User: How does this nanobody sit on its target, an ArnR1-like winged helix-turn-helix domain-containing protein from Bacillales?

Target: MRFIYSILREINEKSLPTAKDYGYKQREFENLIFTLEKEGYVERVLRIDTFFSLKPARLTQKGHELLESLRYFDESYPGKKGLINWLKVEKEESSYAEDIEDY

Starting nanobody: QVQLQESGGGLVQAGGSLRLSCAASGTTSSIYIMGWYRQAPGKERELVAGIAKNGKTYYADSVKSRFTISRDNAKNTVYLQMNSLKPEDTAVYYCAAVEWNGVVRLYWGQGTQVTVSS

Advisor: The structures are modeled, so every binding effect here is a prediction rather than a measurement. Numbering is sequential along each chain.

The binder's CDR3 sets V104 among target M1, I4, Y41 and L66, W100 against target M1, and R105 in a salt bridge with target E39. Binder I33, A52, K56 and Y58 surround target Y72, while framework Y37 hydrogen-bonds to the target backbone at E65 and S69. This is the first parent sequence.

User: Could N54D+L106D give the binder a tighter hold on the target?

Advisor: No, a far looser hold is predicted. Binder N54 only grazes target Y72, and L106 rests against target E65. The mutant has no reliable pose, but an aspartate beside that glutamate plausibly causes repulsion.

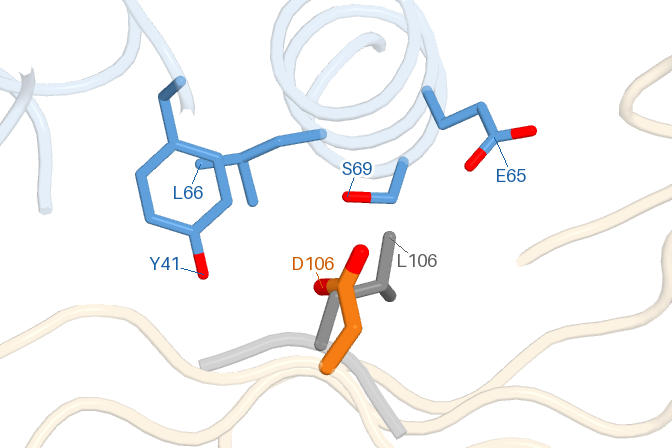
L106D laid onto the parent pose by target Y41, E65, L66 and S69, with the old side chain gray, the new orange and target residues blue. Throughout, dashed lines are the polar contacts of just the one model drawn; the text counts only contacts that most of the models share.

User: Is I33V+V104P better, worse, or the same as the parent sequence for binding?

Advisor: Better, by prediction, so it becomes the parent sequence. Binder V33 keeps target Y72 but gives up L70. P104 retains valine's contacts, including the backbone hydrogen bond to target Y41, and adds L36. Binder Y37 gains a hydrogen bond to target S69. Proline may fit this hydrophobic patch while stiffening CDR3, though neither mutation is tested alone.

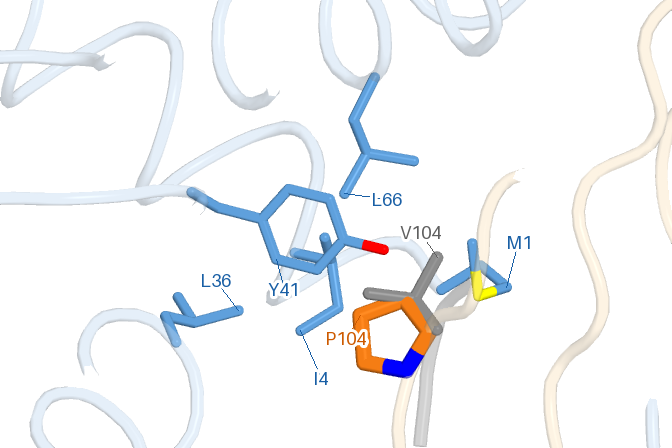
V104P among target M1, I4, L36, Y41 and L66.

User: For T57I+L106F, which way does binding move, if at all?

Advisor: Downward: predicted binding deteriorates. Binder position 57 skims target Y72 either way. F106 adds contact with target L66 but lacks leucine's backbone hydrogen bond to Y41, and binder Y37 loses its new bond. The ring may be too bulky here.

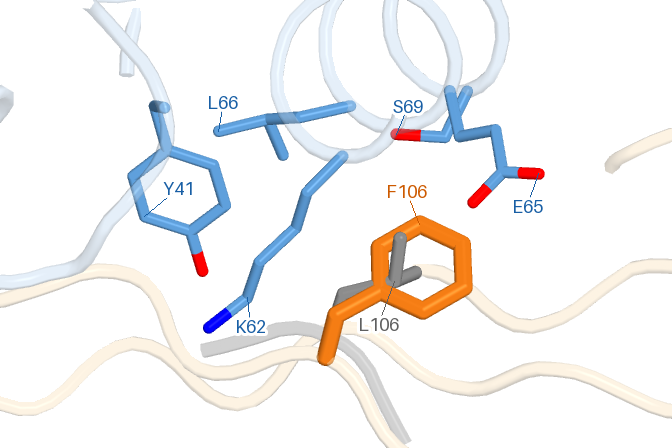
L106F near target Y41, E65 and L66.

User: Does Y58F+W100Y raise, lower, or preserve binding?

Advisor: It raises predicted binding, and both mutations carry forward. In CDR2, F58 keeps target R71 and Y72 and adds S69; in CDR3, Y100 covers target M1 and I4 as tryptophan does. Binder L47 and the Y59 backbone also engage target R71. Smaller aromatic rings may settle more comfortably, but their contributions can't be separated.

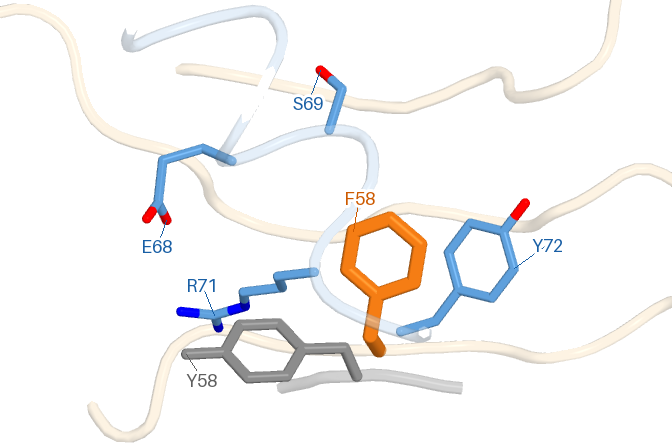
Y58F beside target S69, R71 and Y72.

User: If the binder carried V33L+Y100V, would its binding get stronger?

Advisor: No, it is expected to weaken greatly. Binder position 33 moves from target Y72 to S69, and V100 reaches target M1 but no longer I4. The framework's R45 also loses a salt bridge with target E65. Valine may be too short to replace the ring.

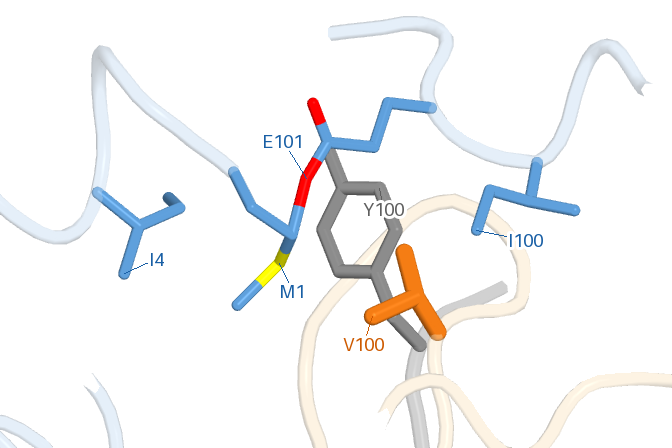
Y100V near target M1 and I4.

User: Could V98N+L106V tighten the hold?

Advisor: No, the modeled hold is much looser. N98 trades packing against target L66 for a hydrogen bond to S69, while V106 loses target E65 and the backbone bond to Y41. The polar gain apparently can't repay CDR3's lost packing.

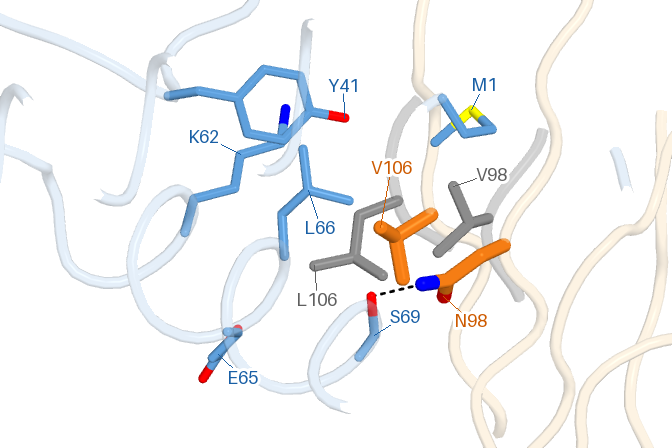
V98N+L106V near target Y41, E65, L66 and S69.

User: Is S29L+V98L better, worse, or the same as the parent sequence?

Advisor: Worse, in the prediction. Binder position 29 makes no lasting contact either way. L98 extends from target L66 to L70, but binder Y32 leaves target M1, and binder Y37 loses a bond to target S69. The extra bulk may displace neighbors.

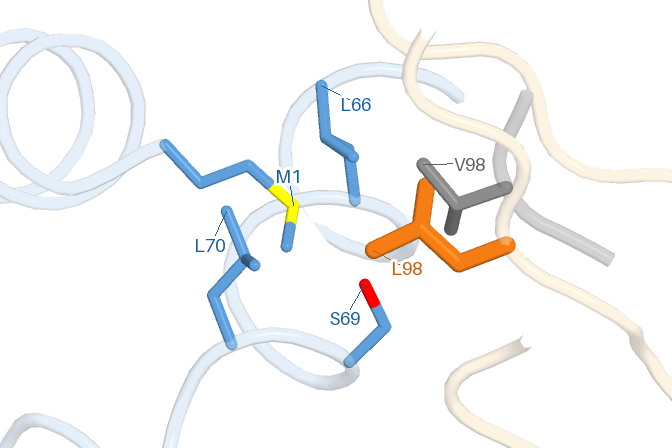
V98L near target L66 and L70.

User: In which direction does V103A+P104Q move binding?

Advisor: Sharply downward, with a different predicted pose. A103 loses valine's contacts with target T35 and E39. Q104 abandons proline's hydrophobic patch and hydrogen-bonds to the target backbone at R47, suggesting that the original nonpolar pair helps anchor CDR3.

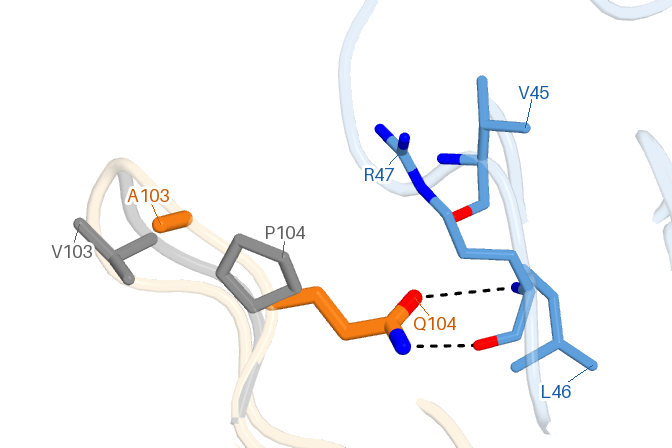
V103A+P104Q by target V45, L46 and R47, with the old binder laid onto the new pose.

User: Does Y32M+R105P raise, lower, or preserve binding?

Advisor: It lowers predicted binding severely, leaving no trustworthy pose. In the parent sequence, Y32 touches target M1 and R105 pairs with target E39. Proline removes that positive charge and may distort CDR3, though Y32M could contribute too.

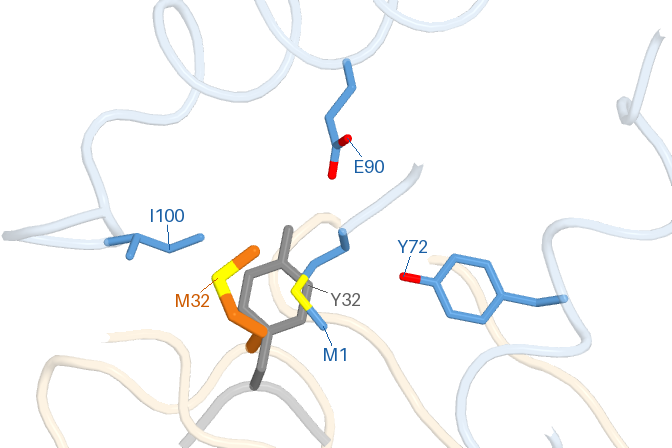
Y32M near target M1 and Y72.

User: With F58K+Y100K, would binding get stronger?

Advisor: No, it is predicted to be far weaker. K58 forms a salt bridge with target D74 but loses S69 and Y72; K100 keeps target M1 but loses I4. Flexible, charged chains seem poor substitutes for broad rings on these surfaces.

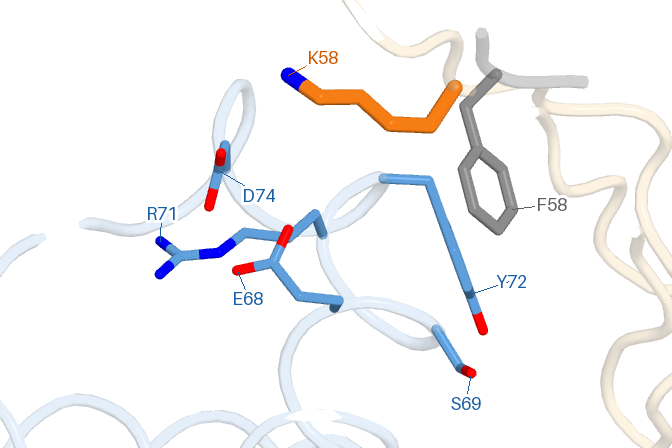
F58K near target R71, Y72 and D74.

User: Could V33A+F58H give a tighter hold?

Advisor: No, the computed hold loosens. A33 only brushes target Y72, where valine packs, and H58 keeps target R71 and Y72 but loses S69. Binder L47 and Y59 release target R71. Both mutations reduce nonpolar surface, which may explain the decline.

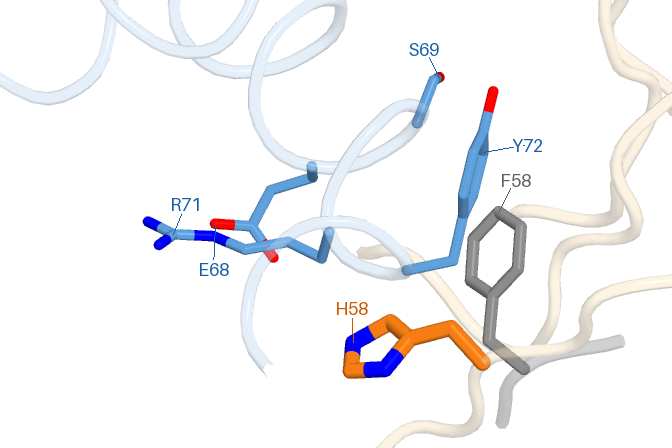
F58H beside target S69, R71 and Y72.

User: Is S29L+Y32V+L106Q better, worse, or the same for binding?

Advisor: Better, as modeled, and it becomes the parent sequence. In CDR1, position 29 still lacks a stable contact, and V32 keeps tyrosine's contact with target M1. Q106 exchanges leucine's contacts with target Y41 and E65 for a hydrogen bond to S69. A neutral amide may suit this polar edge, but the gain belongs to all three mutations together.

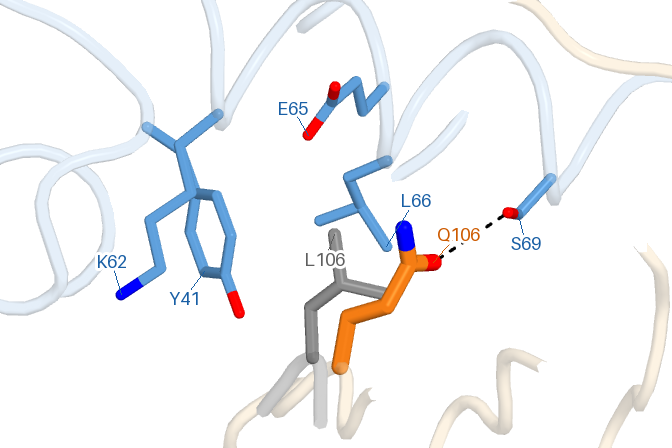
L106Q near target Y41, E65 and S69.

User: For V32A+F58L, what is the direction of any change?

Advisor: Downward: computed binding declines. A32 scarcely reaches target M1, and L58 keeps target R71 while losing S69 and Y72. Binder Y37 also loses its bonds to target S69. Both replacements probably leave space unfilled.

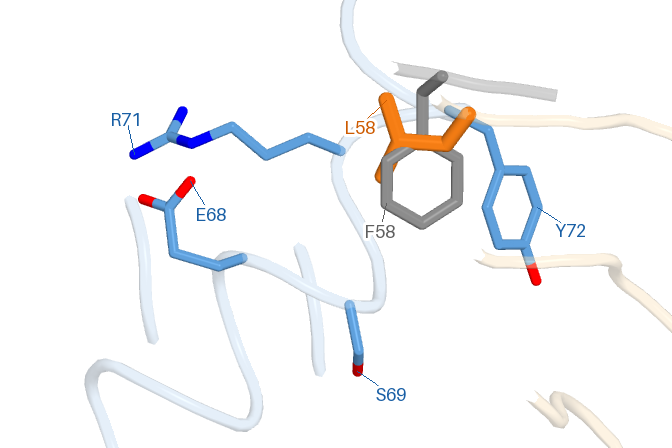
F58L beside target S69, R71 and Y72.

User: Does V33S+A52M+Y59E raise, lower, or preserve binding?

Advisor: It greatly lowers predicted binding, and the pose shifts. S33 loses target Y72, M52 still touches it, and E59 lacks the backbone bond to target R71. Methionine may crowd a space that suits alanine, while serine removes nonpolar packing.

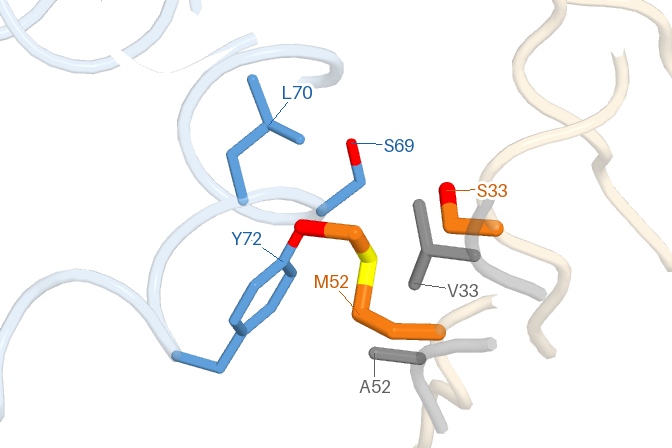
V33S+A52M near target S69, L70 and Y72.

User: If the binder carried K56P+P104G+R105H, would it bind more strongly?

Advisor: No, far weaker binding is expected, and no dependable pose emerges. The mutations remove the side chains behind binder K56's salt bridge to target E75 and R105's to target E39, along with P104's hydrophobic ring. Any of these losses could matter.

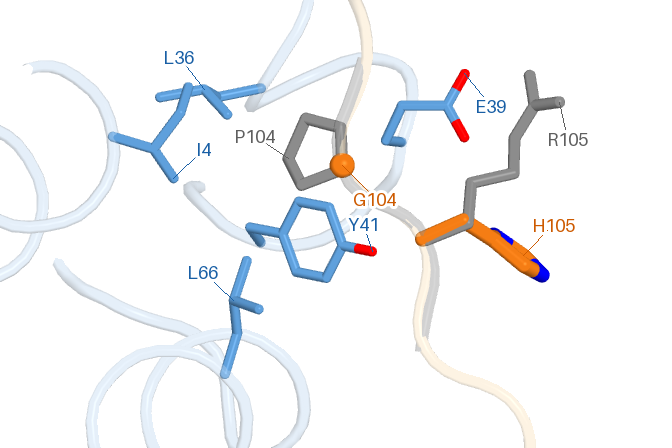
P104G+R105H laid onto the parent pose by target L36, E39 and Y41.

User: Could A52S+F58W+Y100S tighten the hold?

Advisor: No, the predicted hold is much looser. S52 still meets target Y72, and S100 target M1. W58 gains a hydrogen bond to the target's E68 backbone but loses R71, and binder P104 loses packing against target L36 and Y41. Enlarging one ring and removing another may unsettle the fit.

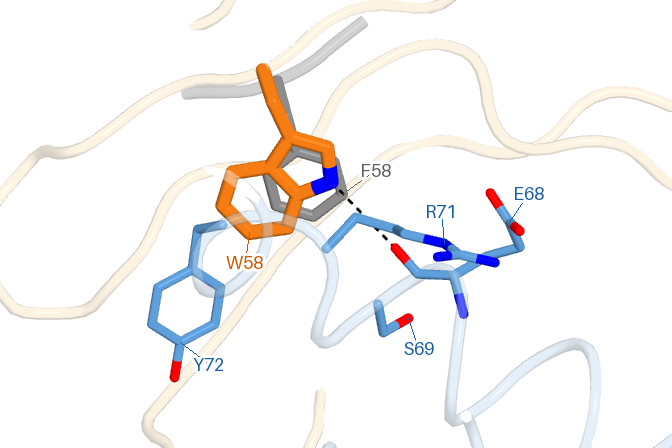
F58W beside target E68, R71 and Y72.

User: Is V32S+Y59I+Y100S better, worse, or the same as the parent sequence?

Advisor: Far worse, by prediction. S32 only skims target M1, and I59 loses the backbone bond to target R71. S100 keeps target M1, but binder P104 again loses target L36, hinting that Y100's ring helps position the loop.

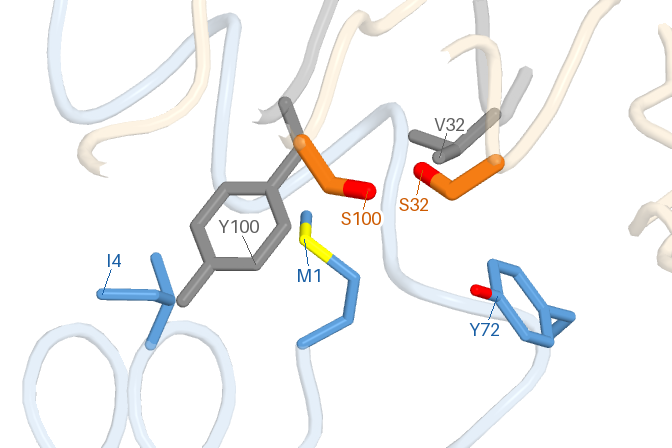
V32S+Y100S near target M1, I4 and Y72.

User: Which way does A52R+Y100M+V103N move binding?

Advisor: Steeply downward in the prediction. The parent's A52 touches target Y72, Y100 target M1, and V103 target T35 and E39. Arginine may crowd the first site, but without a credible pose, contacts can't identify the cause.

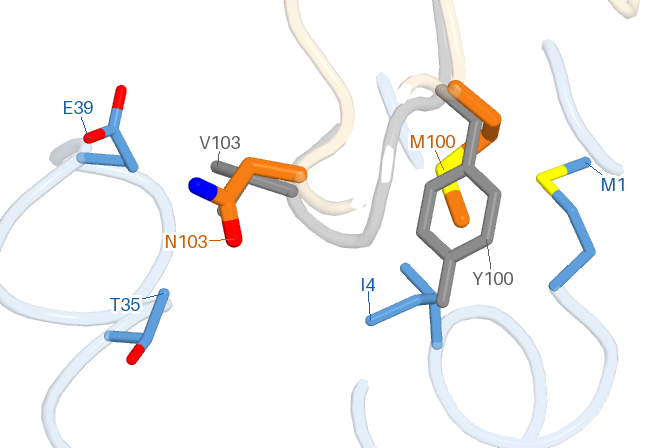
Y100M+V103N laid onto the parent pose by target M1, I4, T35 and E39.

User: Does V32N+V98I+Q106L raise, lower, or preserve binding?

Advisor: It lowers modeled binding. N32 keeps target M1, and I98 spreads from target L66 onto M1, S69 and L70. L106 regains target Y41 and E65 but forfeits glutamine's bond to S69. That loss or crowding at binder position 98 may outweigh the added contacts.

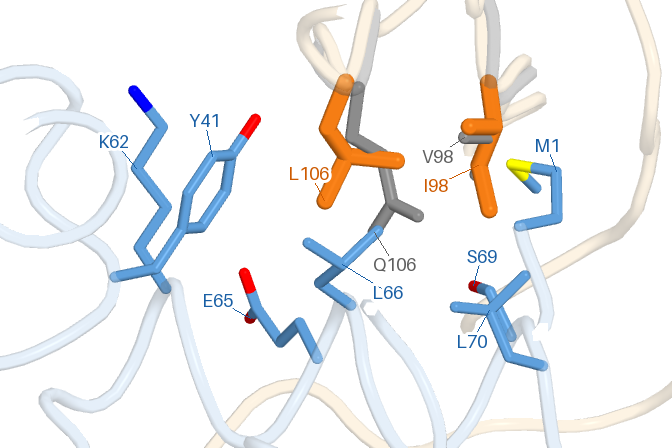
V98I+Q106L near target Y41, E65, L66, S69 and L70.

User: Which design comes out best, and what does this target want?

Advisor: The best carries S29L+Y32V+I33V+Y58F+W100Y+V104P+L106Q. It is predicted to bind far better than the start, with a confidently modeled interface.

Its sequence: QVQLQESGGGLVQAGGSLRLSCAASGTTLSIVVMGWYRQAPGKERELVAGIAKNGKTFYADSVKSRFTISRDNAKNTVYLQMNSLKPEDTAVYYCAAVEYNGVPRQYWGQGTQVTVSS

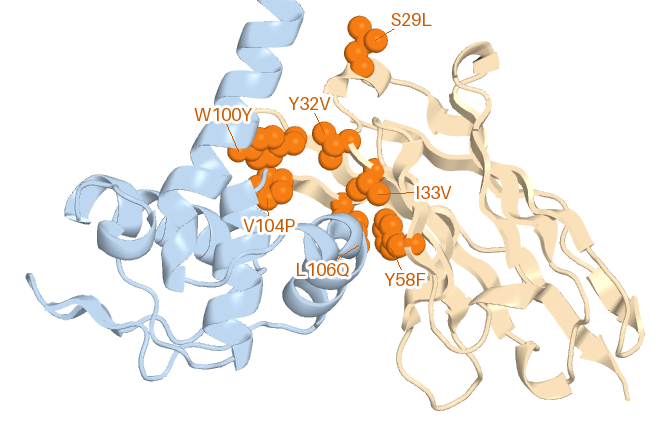
The final complex, with the target pale blue, the binder pale orange and side chains that differ from the start as orange spheres.

Because mutations come in groups, preferences at single positions are inferences. In CDR3, the predictions favor P104 against target I4, L36, Y41 and L66, flanked by nonpolar V103 and by R105 paired with target E39. They favor an aromatic Y100 and a compact V32 over target M1, V98 on target L66, and neutral Q106 bonding to target S69.

Around target Y72, they favor binder F58, small nonpolar V33 and A52, and K56 paired with target E75. Binder Y37, R45, L47 and Y59 support the fit along the target helix from E65 to R71.

They disfavor mutants that remove the rings at binder positions 58 or 100, enlarge 52 or 98, give up P104 or the salt bridges, or put an acid beside target E65. An added contact seldom appears to compensate for disturbing the packing already there.